Designing a minibinder against the ferric uptake regulation protein

Target, ferric uptake regulation protein: MHCLVAEEHDSSASFETFYSHFQKITMRLKLRYSNRQEKLLKALFSSTAYLSAFEIQKVLKEVYHTRISLTHLYTLLAFLEKLDLLHVVITPSQNVKQYRLKRSFHQDHLVCIKCGSITPFYHPNIEKEQDEILLQHRFLGIHHTMILYGVCQRCHHE

Starting binder: NEMLEWIREKIKGMDPEDAENLIDAGEVIEGMENPSKEEQEEMIRMHMSPEYREVKREFREWFSQ

Modelled complex:
């Protein structure tokens, strides 16, 4: 499906549509779907920020009224990470994984080396130039990952 | 854990893709609360299956464009 060409509109705004597709893909694994797994995906889907496992546990408890041990949460997160559903970044200052659900639209990331803040961005001209480079070298483009490391405005003034 | 130690020995000399999937199984098992031997074996079987490889491929395709 090439609906991703709807570049200025986020066609993946519905969690129900996302979760239905997730189940369609994973049903061949014959997994038992649980309410905890669904709420985890919903919490990740609704977040615009990277979250640690502890922060996810707090959101599940406070927003979704869903209790989960950190051990069980790590199991679910590992499963999703191994299926390539998550962006995972380790903050240099804390050495702790932070998680965000991948989107149907492409994003790149800025990472602050001092505080570990992670800022997603999308810049159409950069994407166009990357595509042109692939074409110039006669590559069949598949995907790219770009992370820009720097010092954020707050940390730069300290 | 006896199963996790077995995995570490088994991946030596294994095809890289098979080793990756067996390691995936080990990480999931490590996070489980007191998994039975049968549950651990089921996790390994699932992760080593062709279906698991297909699912990983489909998610990669879903998010690559």
């Amino acid at each position: 499906m090439h609906c991703l060409v709807a570049e200025e509109h986020d066609s993946s705004a519905s969690f129900e549509t996302f979760y239905s597709h997730f189940q369609k893909i994973t049903m061949r694994l014959k997994l038992r779907y649980s309410n905890r797994q669904e709420k985890l995906l919903k919490a990740l889907f609704s977040s615009t920020a990277y979250l640690s496992a502890f922060e996810i546990q707090k959101v599940l408890k406070e927003v979704y009224h869903t209790r989960i041990s950190l051990t069980h949460l790590y199991t679910l997160l590992a499963f999703l990470e191994k299926l390539d559903l998550l962006h995972v970044v380790i903050t240099p200052s804390q050495n702790v994984k932070q998680y965000r659900l991948k989107r149907s639209f492409h994003q790149d990331h800025l990472v602050c080396i001092k505080c570990g803040s992670i800022t997603p961005f999308y810049h159409p001209n950069i994407e166009k130039e990357q595509d042109e480079i692939l074409l110039q070298h006669r590559f069949l483009g598949i995907h790219h990952t770009m992370i820009l490391y720097g010092v954020c405005q707050r940390c730069h003034h300290e | 854990n006896e199963m996790l130690e077995w995995i570490r020995e088994k991946i030596k000399g294994m095809d890289p893709e098979d080793a990756e999937n067996l390691i995936d199984a080990g990480e999931v098992i490590e996070g489980m609360e007191n998994p039975s031997k049968e549950e651990q074996e089921e996790m390994i079987r699932m992760h080593m299956s062709p279906e698991y490889r297909e699912v990983k491929r489909e998610f990669r395709e879903w998010f690559s464009q």

All structures and effects below were computed, not measured, with each effect judged by comparing predicted interfaces.

1. E33→N, in a loop of the binder, left predicted binding essentially unchanged from the starting design, which served as the baseline. Glutamate had rested against the target's T71, whereas the shorter, neutral asparagine made no lasting contact. The T71 contact therefore appeared to contribute little.

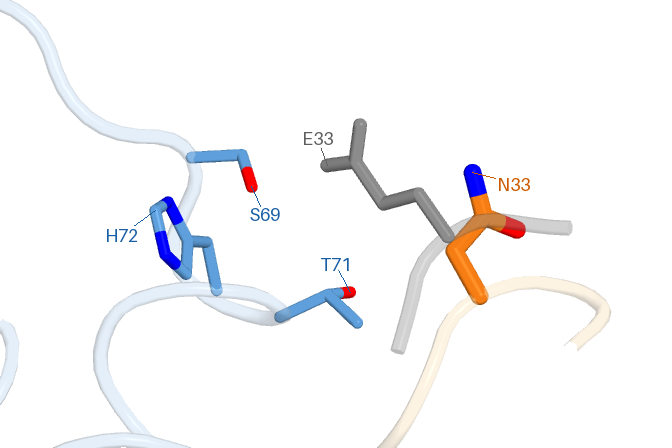
E33→N near target S69, T71 and H72, with the old side chain in gray, the new one in orange and target residues in blue. In every panel, a dashed line is a polar contact in that particular model; the description keeps to bonds found in a majority of the models.

2. Y52→Q, in the binder's fourth helix, brought a large predicted loss. The tyrosine had packed against the target's L83, and with glutamine the complex could not be modelled reliably. A flexible polar side chain was probably a poor substitute for an aromatic ring against leucine.

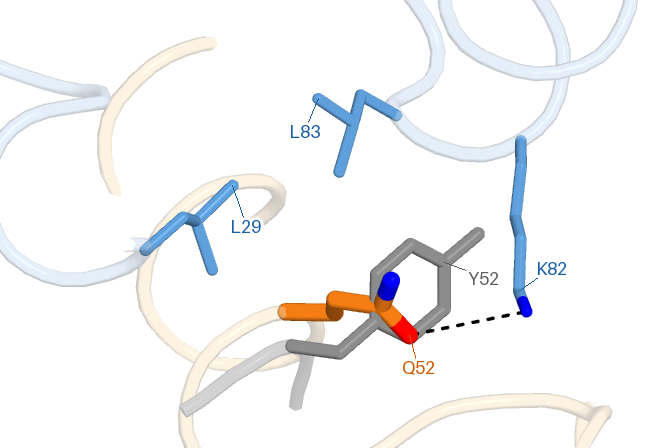
Y52→Q with target L29, K82 and L83.

3. With E33→R, predicted binding stayed about the same. Arginine formed a hydrogen bond to the target's T71 in place of glutamate's packing contact. Neither that bond nor the reversed charge mattered appreciably, perhaps because water competes for polar groups on a loop.

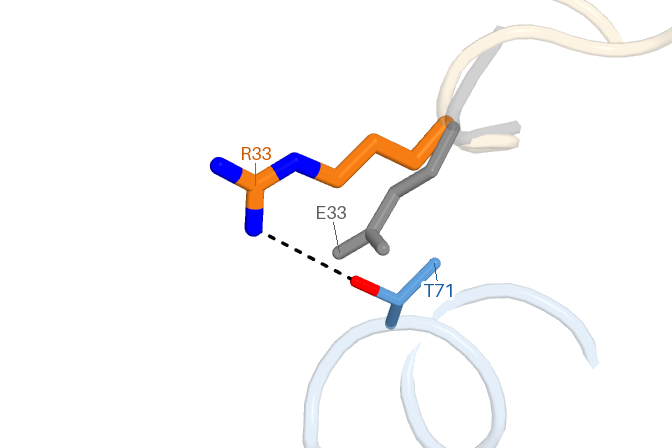
E33→R with target T71, the old binder overlaid on the new pose.

4. F59→Y, in the fourth helix, made a poorer predicted binder. Phenylalanine had sat in a largely nonpolar patch formed by target F22, I25, T26, L83 and L85, and the variant's placement was uncertain. Tyrosine adds only a hydroxyl, which suggested that the patch had little room or no suitable partner for a polar group.

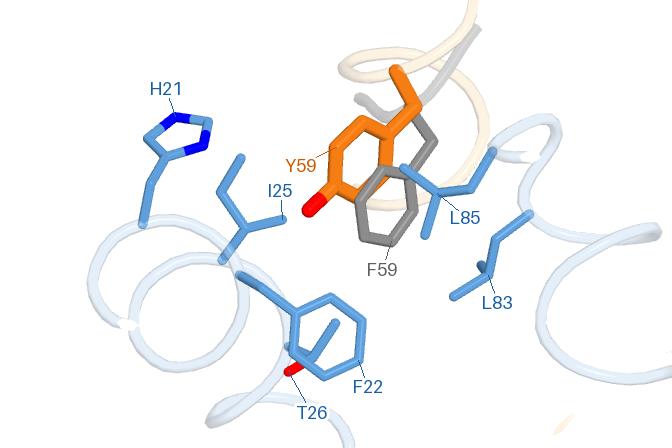
F59→Y among target H21, F22, I25, T26, L83 and L85.

5. The G31→V variant, altered in the second helix, was predicted to bind more tightly. Glycine had offered a backbone hydrogen bond to the target's T75. Valine preserved that bond and added packing against target Y74 and T75, so a small hydrophobic side chain apparently filled space that glycine had left empty. This design became the baseline.

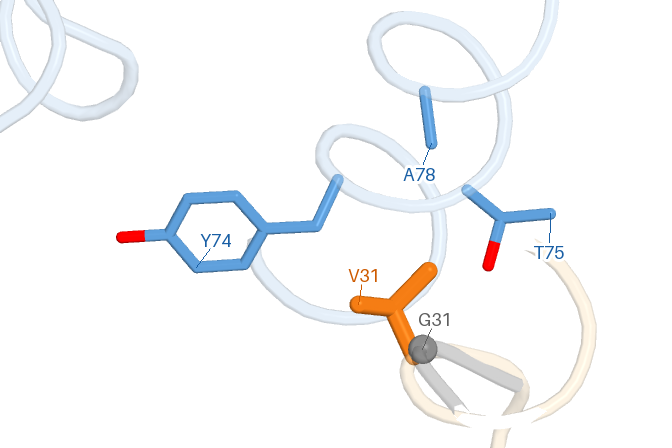
G31→V with target Y74, T75 and A78, the old binder overlaid on the new pose.

6. E33→D made no appreciable difference to predicted binding. Aspartate kept the negative charge and, although shorter than glutamate, still lay against the target's T71. Side-chain length seemed unimportant at this loop position.

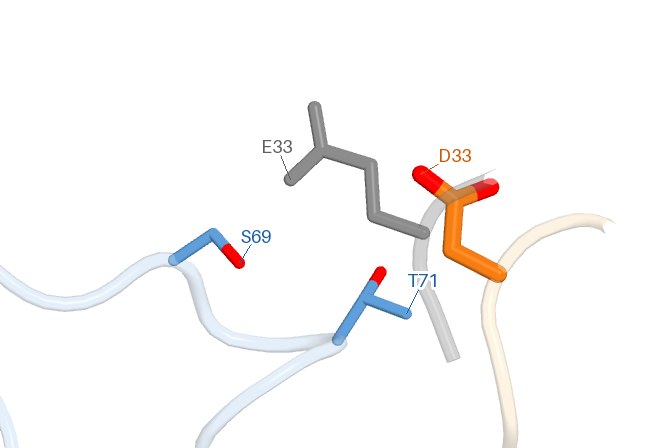
E33→D beside target S69 and T71.

7. After K56→Q, in the fourth helix, the design was predicted to bind far more weakly. Lysine had only grazed the target's K82 and D84, yet the variant had no dependable pose. Such marginal contacts did not explain the size of the loss, though the positive charge near the acidic D84 may have mattered.

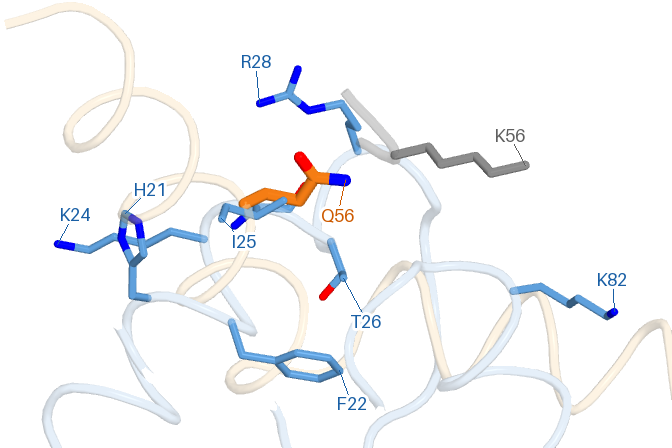
K56→Q overlaid on the earlier design's pose, with target H21, F22, K24, I25, T26, R28 and K82.

8. F59→E produced a much poorer predicted binder. The ring that had packed against target F22, I25, T26, L83 and L85 was gone, and no reliable binding arrangement emerged. Burying a carboxylate among nonpolar groups is costly. Both substitutions here fitted a preference for a hydrophobic side chain, with charge tolerated even less than a hydroxyl.

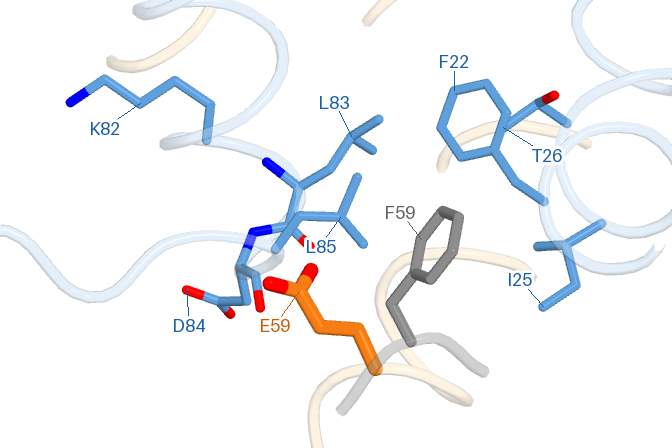
F59→E overlaid on the earlier design's pose, with target F22, I25, T26, K82, L83, D84 and L85.

9. A predicted gain followed H47→M, in the third helix. Histidine had made no persistent target contact, but methionine packed against the target's K82, plausibly because its flexible nonpolar chain suited the hydrocarbon stem of lysine. Elsewhere, binder D24 gained a salt bridge to K82 and binder E58 gained packing against target I25, so the benefit may have been partly indirect. M47 joined V31 in the new baseline.

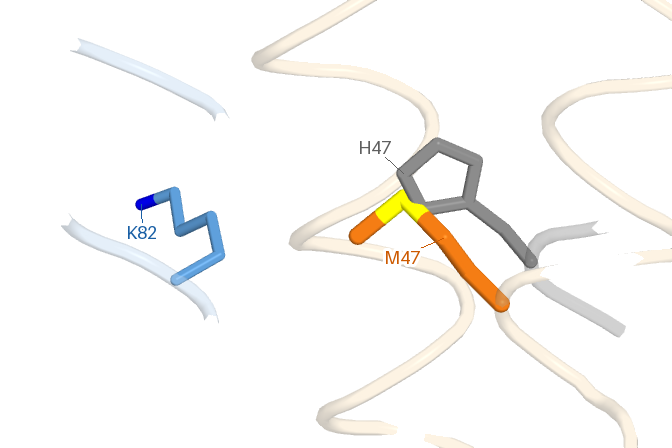
H47→M with target K82.

10. E27→R, in the second helix, caused a large predicted loss. Glutamate had packed against the target's K82 and formed a salt bridge with it. Arginine held no stable target contact, and the binder adopted a different pose. Exchanging attraction to that lysine for like-charge repulsion was the likely cause.

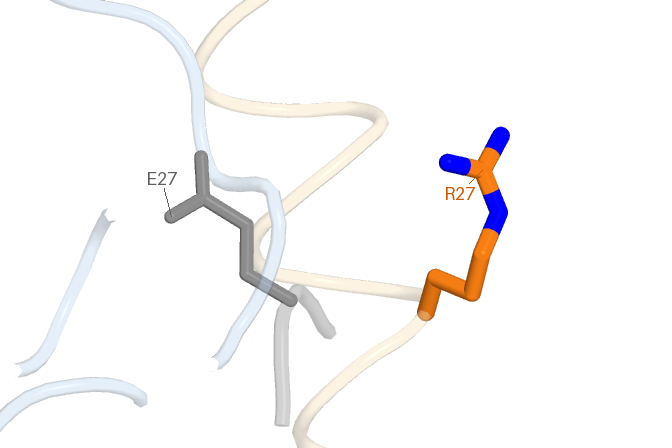
E27→R, with the old binder overlaid on the new pose and no target residue near enough to draw.

11. E38→K, in the third helix, was neutral for predicted binding. Neither side chain engaged the target consistently, which probably explained why the charge could be reversed here but not at binder position 27.

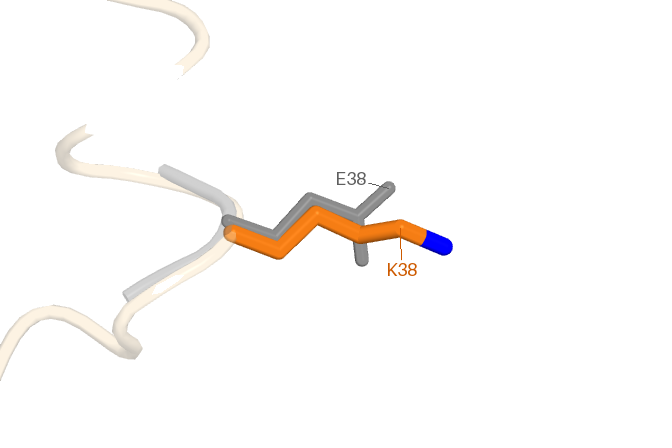
E38→K, with no target residue close enough to show.

12. The I23→R variant, changed in the second helix, was predicted to bind about as well as the baseline. Isoleucine had no regular partner on the target, and arginine found none. Even a switch from hydrophobic to charged seemed acceptable outside the contact surface.

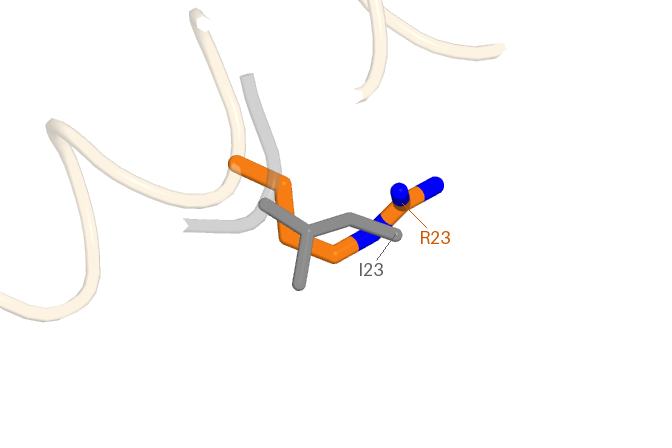
I23→R, with no target residue within drawing range.

13. E58→D, in the fourth helix, gave a design predicted to bind much more weakly. Glutamate had packed against the target's I25 and formed a salt bridge with its R28, while the aspartate variant could not be placed with confidence. The charge was unchanged, so the missing methylene probably mattered for reach and packing. Aspartate's lower helix propensity may also have contributed.

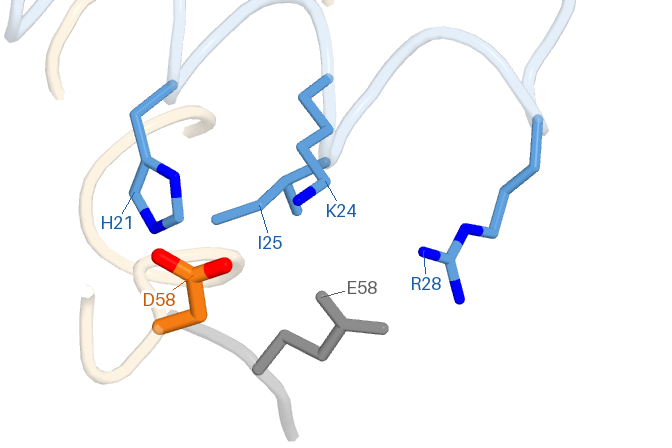
E58→D overlaid on the earlier design's pose, with target H21, K24, I25 and R28.

14. R60→I, also in the fourth helix, resulted in a steep predicted loss. Arginine had lain against target D84, I142 and H143 and formed a salt bridge with D84. With isoleucine, the binding mode was uncertain. A short, branched hydrocarbon could supply neither arginine's charge nor its reach, and either might have been needed.

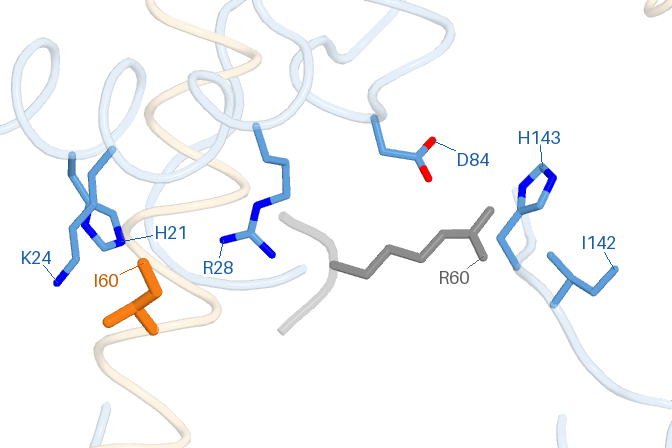
R60→I overlaid on the earlier design's pose, with target H21, K24, R28, D84, I142 and H143.

15. Predicted binding held steady with E33→L. Leucine packed against the target's T71 as glutamate had, and binder E54 picked up packing against target R28 without evident benefit. This loop position had now accepted acidic, basic, neutral polar and hydrophobic side chains, suggesting that little depended on it.

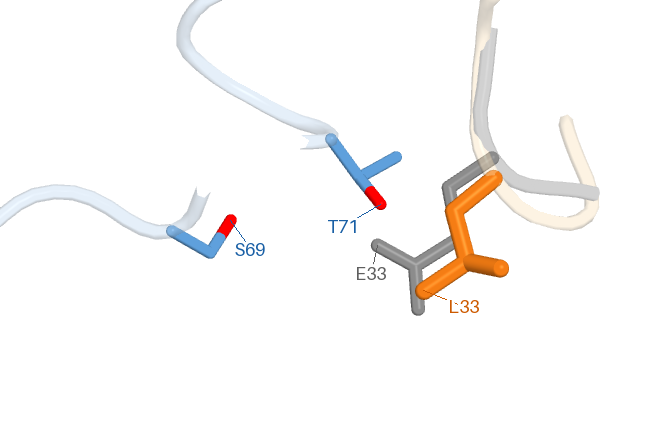
E33→L next to target S69 and T71.

16. M32→Y, in the same loop, yielded a poorer predicted binder. Both methionine and tyrosine packed against the target's T75, so the contacts did not account for the difference. The bulky, rigid ring may have fitted less comfortably than the flexible methionine.

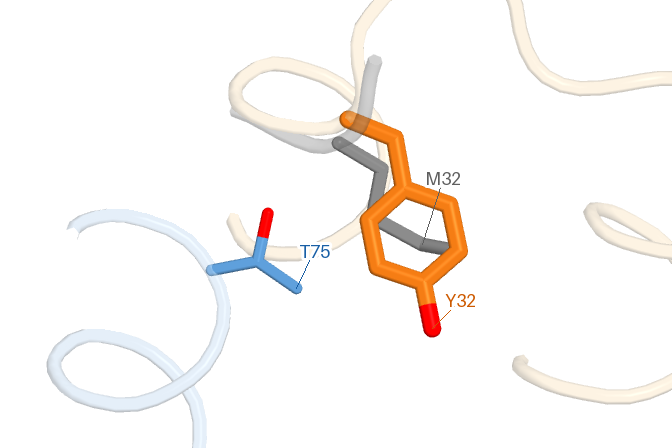
M32→Y with target T75.

17. E20→V, in the second helix, brought neither a predicted gain nor a loss. Glutamate had only brushed the target's I142 and H143, and valine made no sustained contact. Those peripheral touches appeared dispensable, and the baseline stood.

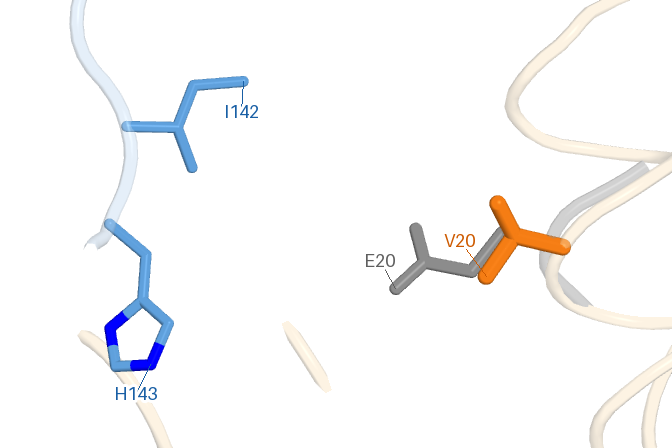
E20→V with target I142 and H143.

The best design carried only G31→V and H47→M. It was a far better predicted binder than the starting design, and its interface was modelled with confidence.

Final binder: NEMLEWIREKIKGMDPEDAENLIDAGEVIEVMENPSKEEQEEMIRMMMSPEYREVKREFREWFSQ

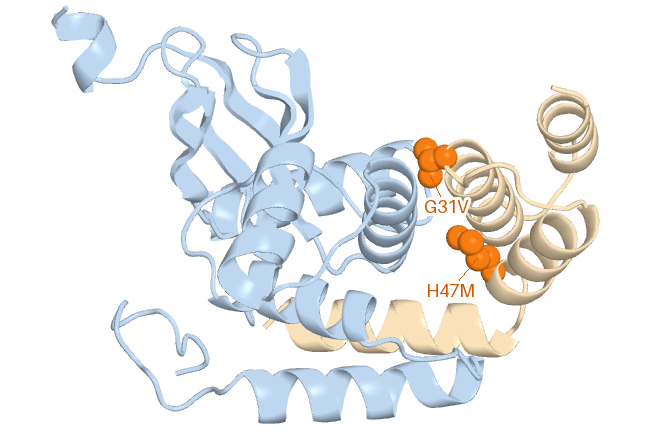
The final complex, with the target in pale blue, the binder in pale orange and side chains that differ from the start as orange spheres.

The predictions favored a hydrophobic core flanked by matched charges, much of it supplied by the binder's fourth helix. The core called for phenylalanine at binder position 59, against target F22, I25, T26, L83 and L85, and an aromatic residue such as Y52, against target L29 and L83. Binder M46, V55, W62 and F63 extended this nonpolar surface, although they were never varied.

Around the core, the predictions favored an acid at binder position 27 for target K82, the full length of glutamate at 58 for target R28, and arginine at 60 for target D84. Binder K56, which packed against target L83 in the final model, was also worth keeping. The predicted gains came from modest nonpolar side chains at underused positions: valine at 31 against target Y74, and methionine at 47 against target K82.

The changes to avoid, according to the predictions, were adding polarity at binder position 59, replacing Y52 or K56 with glutamine, reversing the charge at 27, shortening E58, exchanging R60 for a short hydrophobic residue and putting tyrosine at 32. Binder positions 20, 23, 33 and 38 tolerated every substitution tried, but none offered a predicted gain.